Researcher: This site on a DUF1841 family protein mixes hydrophobic helix faces with charged side chains and proline-containing loops. How can a 65-residue minibinder cover the greasy parts while accommodating the charges?

Target: MAERPDGDGAAAPSTSAEERRRFACPPARGRYQELELEYLDPADPDERRILLEAEHPELRHALRRGDDEVVGDGRPNPRLHLAMHEIVANQLWDDDPPEAWETGQRLLALGYERHEVLHMLCSVVAREVWGVLESGLESDPGRYVAALQELPESYFALAEEPDPAT

Starting binder: MSEKIEKFYKFAEEMMEKGERTGDEQLYELGKALLNLAKYLEKNYGDDDDNVKPAFMYFIAKIFR

A model of the two together, with the target as the first chain:
């Protein structure tokens, strides 16, 4: 097989996999919980979780309080919030299902910012968690992939849901 | 207790148990977060099975907004 002869010495453009992984868990700098973030390896799922936590400074106060209960009117639940982000990051990192990154790219092309795209993907994960819970069956990849096609409209439709207690 | 709330408890508790058994902290924490949500849904919607799913979806929307 012929070797690729031309290296042009300029910085190579990112590959699709590199772009996908950077979207899932971008390089970080600074310190978090006495760790230097530059030295964490996003390919390690445990270190990826720490990197994802570090991305959410708005949750740090709630996480420090150790609040285990959902506060009844929809106050933040940092554990559930981070767990959903982690599931999405794992899917994007592993390209499994590949439709997760395809959907993320489509939403970016529509003009949504990275973190909102991640929240849209999280909303589909939450829907799938409900489906598994309700049916008692394992996750259905076809159902999950079909739900991804409903973004972004299905995400904004959630915001229009009335408070059932009203 | 509604059928959906019972399934919610079972699902969350099985997830916590599996996380503990396998040393999967991520799975345990997800199960614990879901268990806390199940308690909230039971308190507020436990006798109206048809509202449990809409309440779950409403709560998820609040978390990410």
């Amino acid at each position: 097989m012929a070797e690729r002869p031309d290296g042009d010495g300029a910085a190579a453009p990112s590959t699709s996999a590199e772009e996908r992984r950077r979207f899932a868990c971008p390089p970080a700098r600074g310190r978090y919980q006495e760790l230097e973030l530059e030295y964490l390896d996003p390919a390690d799922p445990d270190e990826r979780r720490i990197l994802l936590e570090a991305e959410h400074p708005e949750l740090r106060h709630a996480l420090r309080r150790g609040d285990d209960e959902v506060v009844g009117d929809g106050r933040p639940n940092p554990r559930l919030h981070l767990a959903m982000h982690e599931i999405v990051a794992n899917q994007l990192w592993d390209d499994d299902p590949p439709e997760a990154w395809e959907t993320g790219q489509r939403l970016l092309a529509l003009g949504y910012e990275r973190h909102e795209v991640l929240h849209m993907l999280c909303s589909v994960v939450a829907r799938e968690v409900w489906g598994v819970l309700e049916s008692g069956l394992e996750s259905d990849p076809g159902r999950y992939v079909a739900a991804l096609q409903e973004l972004p409209e299905s995400y904004f439709a959630l915001a229009e849901e009335p408070d059932p207690a009203t | 207790m509604s059928e959906k709330i019972e399934k919610f408890y079972k699902f969350a508790e099985e997830m916590m148990e599996k996380g503990e058994r396998t040393g999967d902290e991520q799975l345990y924490e997800l199960g614990k977060a879901l268990l806390n949500l199940a308690k909230y849904l039971e308190k507020n919607y436990g006798d109206d099975d048809d509202n449990v799913k809409p309440a779950f979806m409403y709560f998820i929307a609040k978390i990410f907004r």

Modeller: All structures and binding changes here are computed, with none measured. Each step alters the parent sequence, meaning the best design so far.

Researcher: Binder L37, in helix 2, rests on target V70. Does L37F hurt binding?

Modeller: Yes, predicted binding falls. The ring only grazes target N77, and binder K32 and N36 lose their contacts with target D68. The extra bulk may displace that loop.

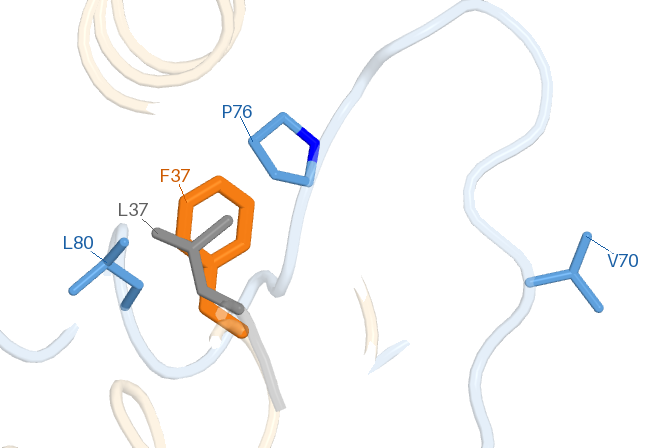
L37F beside target V70, P76 and L80, with the old side chain gray, the new one orange and target residues blue. Only one of the repeated predictions is pictured each time, with dashes for its possible hydrogen bonds; the text follows the consensus of the predictions, so the two can differ.

Researcher: Binder F64, in helix 3, packs against target H81, M84, H119 and C122. Is the F64L variant worse than the parent sequence?

Modeller: No, it's predicted to be better, and F64L carries forward. Leucine keeps the backbone hydrogen bond to H119 and touches H119, C122 and S123, while binder I60 reaches target M84. This hydrophobic repacking may help.

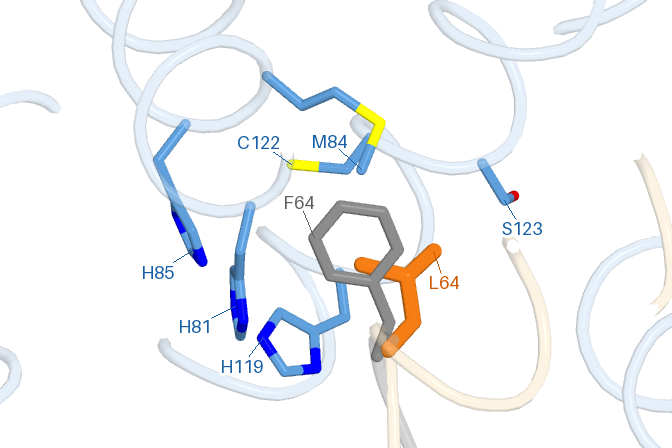
F64L among target H81, M84, H119, C122 and S123.

Researcher: Binder Q26 touches target E86 and hydrogen-bonds to N90, A55 grazes target P164, and I60 contacts target M84 and A126. Would Q26Y, A55S and I60V together bind more strongly or weakly?

Modeller: Far more weakly, by prediction. No reliable bound arrangement emerges, so no single substitution can be blamed.

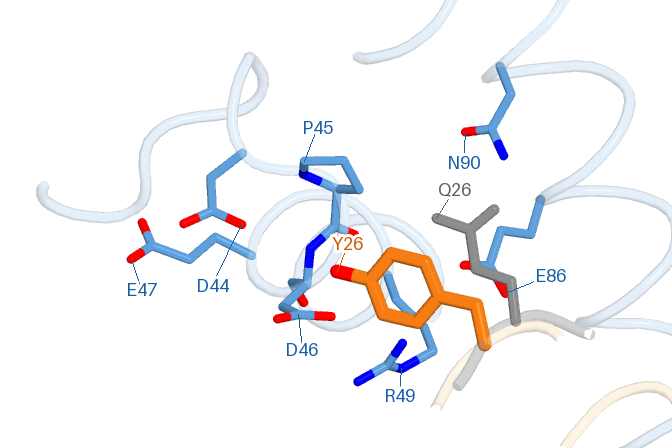
Q26Y laid onto the earlier pose, near target R49, E86 and N90.

Researcher: Binder F11, in helix 1, contacts target V132 and L133. N36 hydrogen-bonds to target D68's backbone, and Y40 lies on target V70. Is the binder worse after F11L, N36S and Y40F?

Modeller: Yes, it's expected to bind worse. L11 keeps both partners, but S36 loses the hydrogen bond and F40 has no consistent contact. A looser hold on the D68 loop could contribute, though the effects aren't separated.

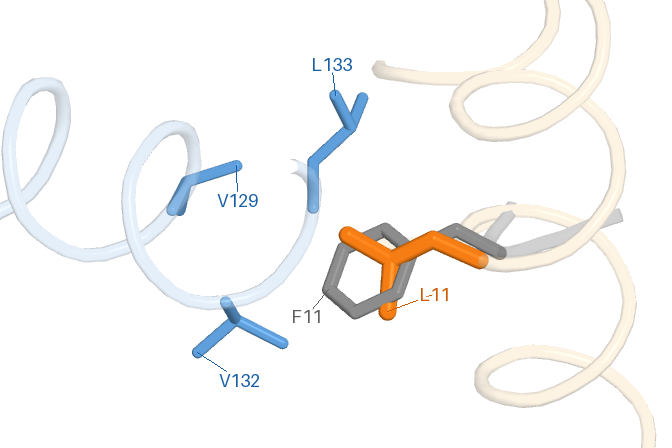
F11L beside target V129, V132 and L133.

Researcher: In the current parent sequence, L37 only brushes target V70 and L80. Does L37F hurt here?

Modeller: Yes, predicted binding drops sharply. The ring settles on L80, but binder Y58 loses target E161 and F59 loses target N77. In both backgrounds, phenylalanine seems to disturb contacts elsewhere.

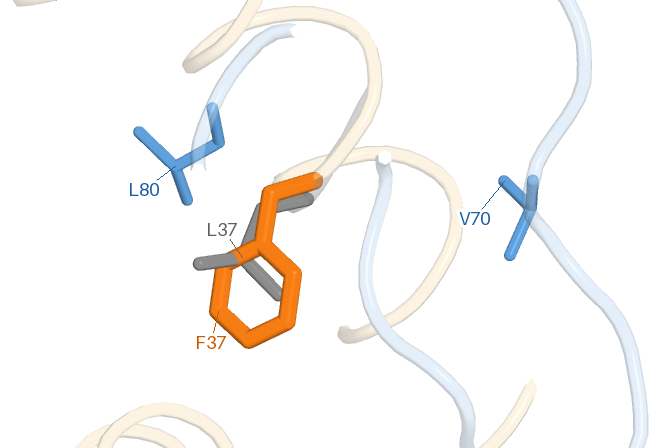
L37F with target V70 and L80.

Researcher: Binder N36 touches target D68 and hydrogen-bonds to its backbone. Is N36S alone worse than the parent sequence?

Modeller: Yes, worse in the prediction. Serine keeps both interactions this time, while binder Y45 and Y58 lose contacts with the target's C-terminal tail. The local contacts don't explain the decline.

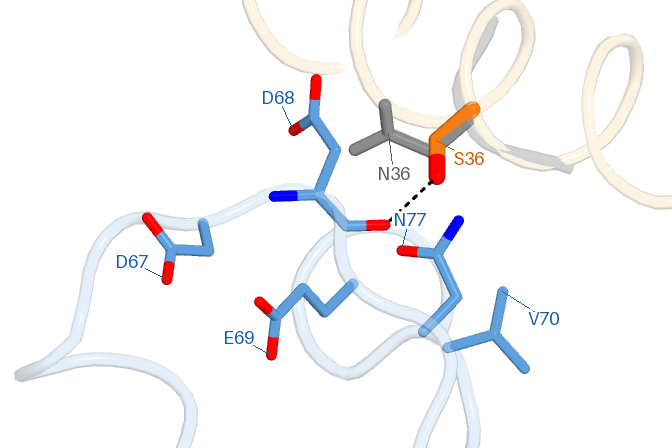
N36S near target D68, E69 and V70.

Researcher: Binder A55, in helix 3, lies just within reach of target P164. Would A55M make a stronger or weaker binder?

Modeller: Much weaker, as modelled. Methionine reaches target P162, but binder Y45 loses target D163 and A165, and N51 loses P164. The long side chain probably pushes the tail out of place.

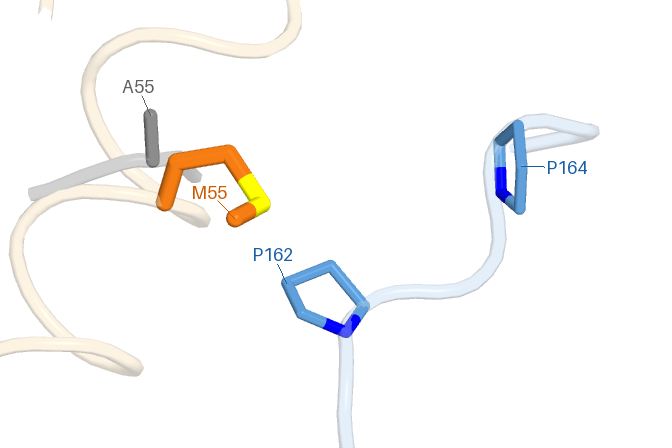
A55M beside target P162 and P164.

Researcher: Binder A61, further along that helix, sits against target L158. Is the binder worse after A61L?

Modeller: Yes, predicted binding is far worse. Leucine touches target S123, Y155 and L158, but the binder shifts, breaking hydrogen bonds from its Q26 to target N90 and its Y45 to target D163. There seems to be little room here.

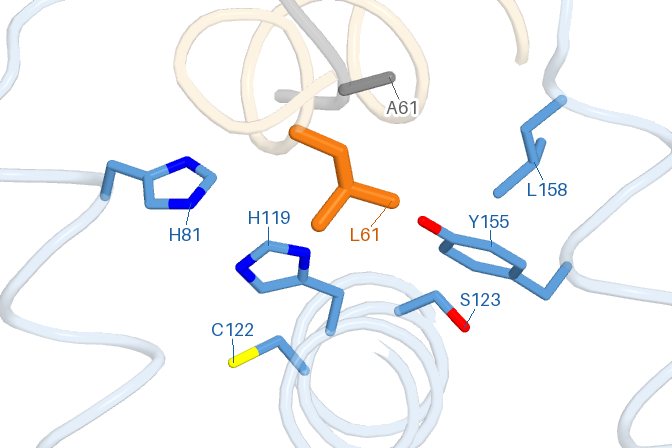
A61L near target S123, Y155 and L158, with the old binder laid onto the new pose.

Researcher: Binder K62, near the end of helix 3, grazes target D73. Does K62Y hurt binding?

Modeller: Yes, it lowers predicted binding. Tyrosine lies against target P76, which perhaps fails to compensate for removing a positive charge near an acidic loop.

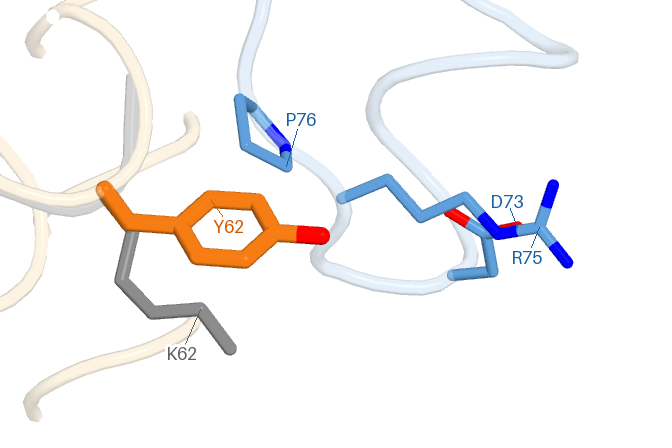
K62Y near target D73, R75 and P76.

Researcher: Binder L30 contacts target A83 and I87, F56 contacts target A126 and W130, and R65 hydrogen-bonds to target A159's backbone. Is a variant with L30R, F56L and R65S worse than the parent sequence?

Modeller: Yes, it's predicted to be far worse, with no dependable placement on the target. Burying arginine in a hydrophobic patch could be costly, but any of the three substitutions may contribute.

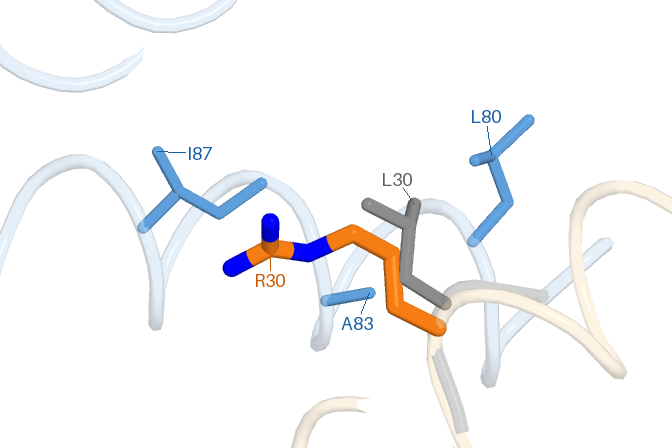
L30R laid onto the earlier pose, near target L80, A83 and I87.

Researcher: Binder F11 packs against target V132 and L133. Would F11L alone be stronger or weaker?

Modeller: Neither; predicted binding is comparable, and the parent sequence stays. Leucine reaches both partners, so this patch apparently needs no ring. The earlier decline with F11L more likely involved N36S or Y40F.

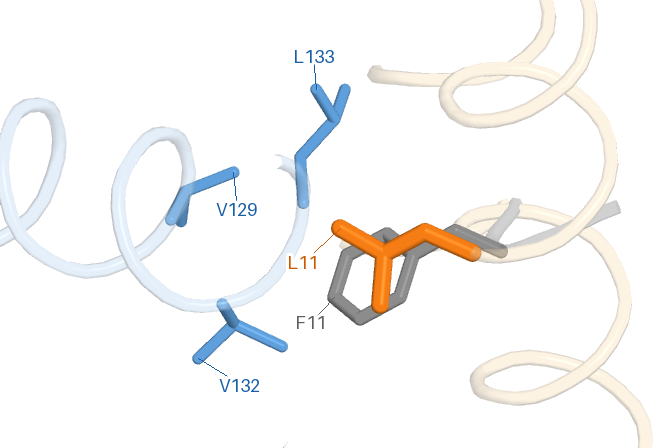
F11L against target V129, V132 and L133.

Researcher: Binder A33, in helix 2, nestles against target R79 and L80. Is the binder worse after A33F?

Modeller: Yes, it's expected to bind far worse. The ring keeps only L80, while binder Q26 loses target E86 and N90, and L30 loses target A83. It probably wedges the helices apart.

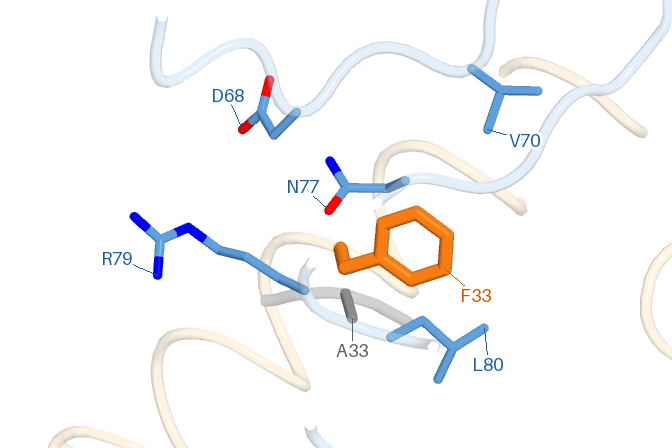
A33F near target V70, R79 and L80.

Researcher: Binder E25, also in helix 2, forms a salt bridge with target R49 and sits near target D46. Does E25R hurt binding?

Modeller: No, it's predicted to help, and E25R joins F64L in the parent sequence. Arginine gives up that salt bridge and now has a like charge nearby in R49. Relieving repulsion from D46 may outweigh both costs.

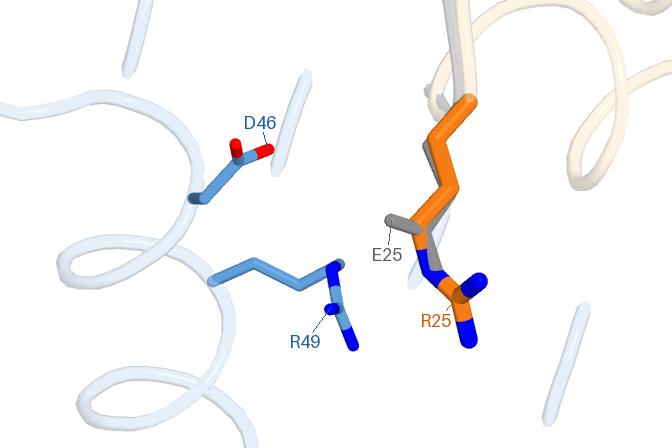
E25R with target D46 and R49.

Researcher: Binder F56 touches target W130, F59 touches target P76 and N77, and L64 contacts target M84, H119, C122 and S123. Is combining F56Y, F59L and L64F worse than the parent sequence?

Modeller: No, it's better by prediction, and all three carry forward. Y56 packs on target A126 and W130 and hydrogen-bonds to A126's backbone, while L59 keeps P76. F64 regains target H81 and adds a backbone hydrogen bond to target Y155. The new bonds may help, but the credit can't be divided, and the best residue at 64 may depend on its neighbours.

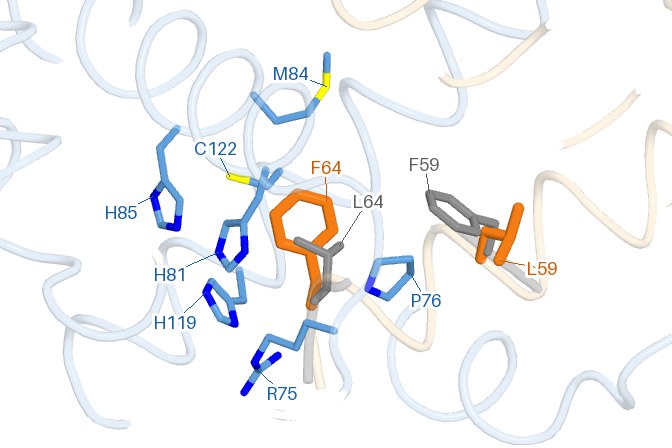
L64F and F59L near target P76, H81, M84, H119 and C122.

Researcher: Binder K4 lies on target W130, I63 packs against target P76 and H81, and F64 sits among target H81, M84, H119 and C122. Would K4I, I63Q and F64E together be stronger or weaker?

Modeller: Much weaker in the prediction. I4 adds target L133 and E134, and Q63 keeps its packing but loses a backbone hydrogen bond to target R75. E64 touches only H119. A charge in that pocket is a plausible cause, though it isn't isolated.

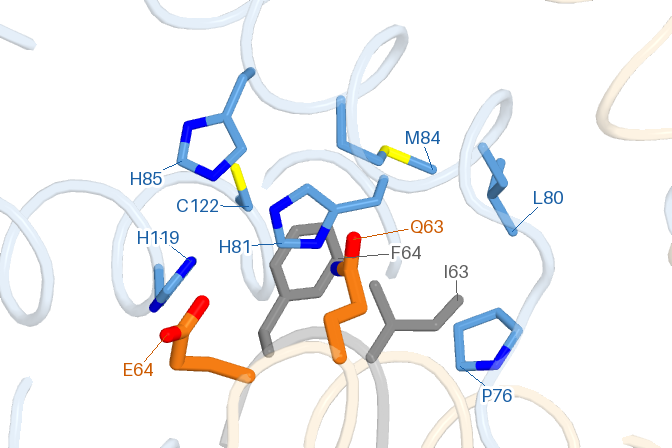
F64E and I63Q near target P76, H81, M84 and H119.

Researcher: Binder F8, in helix 1, rests on target W130 and L133. Is the binder worse after F8Y?

Modeller: Yes, predicted binding is far worse. Tyrosine keeps both contacts and hydrogen-bonds to target E134, but binder K4 loses W130 and M57 loses target R127. Accommodating the hydroxyl may disturb nearby packing, though the size of the drop is unexplained.

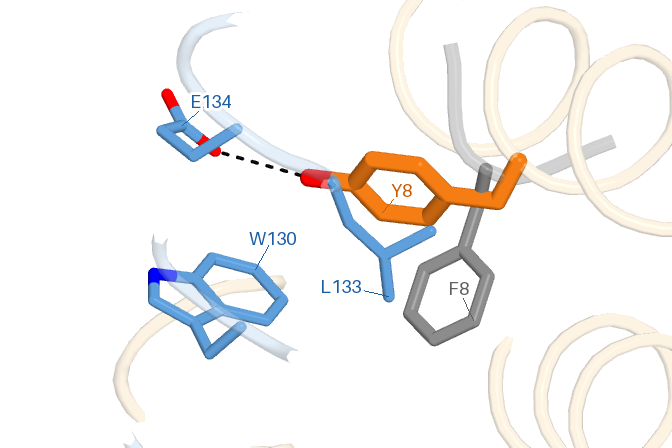
F8Y beside target W130, L133 and E134.

Researcher: Binder A61 still contacts target L158. Does A61Y hurt binding?

Modeller: Yes, modelled binding declines. Tyrosine touches target A159 instead, and binder Y45, N51 and Y58 lose contacts with the target's tail. Like leucine, it seems too large.

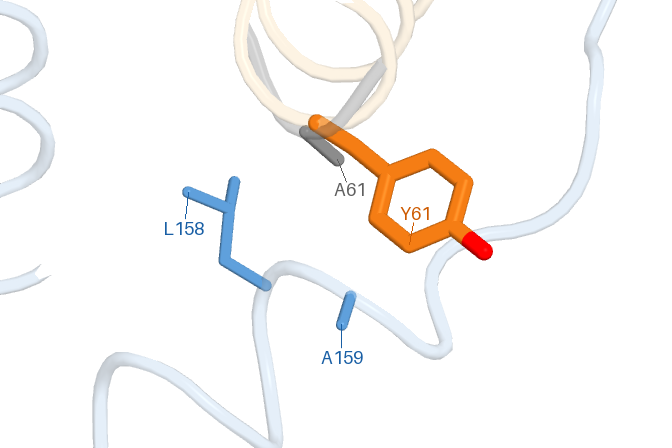
A61Y beside target L158 and A159.

Researcher: Which design is best overall?

Modeller: The one carrying E25R, F56Y and F59L, with F64 restored. It is predicted to bind far better than the start, and its interface is modelled confidently. There, R25 forms salt bridges with target D46 and E86.

Final binder: MSEKIEKFYKFAEEMMEKGERTGDRQLYELGKALLNLAKYLEKNYGDDDDNVKPAYMYLIAKIFR

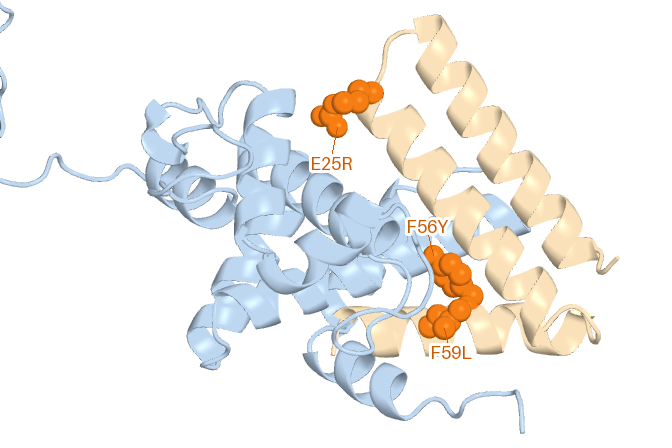
The whole final complex, with the target pale blue, the binder pale orange and side chains that differ from the start as orange spheres.

Researcher: What does this target want from a binder?

Modeller: The predictions favor hydrophobic cover for target W130, V132 and L133, supplied by binder F8, Y56, M57 and either phenylalanine or leucine at 11. They also favor a hydrophobic residue at binder 64, in the pocket around target M84, H119 and C122. Tyrosine at 56 and leucine at 59 are supported only in combination with F64.

Around the edges, they prefer arginine at binder 25 near target D46 and E86, asparagine at 36 beside target D68, and lysine over tyrosine at 62. Binder Y45 and Y58 hold the target's tail, and several weaker variants lose some of those contacts.

They favor keeping alanine at binder 33, 55 and 61, and avoiding phenylalanine at 37 and tyrosine at 8. Charges at 30 or 64 look risky, though they appear only alongside other substitutions. On this surface, a new contact from a larger side chain often comes at the expense of contacts elsewhere.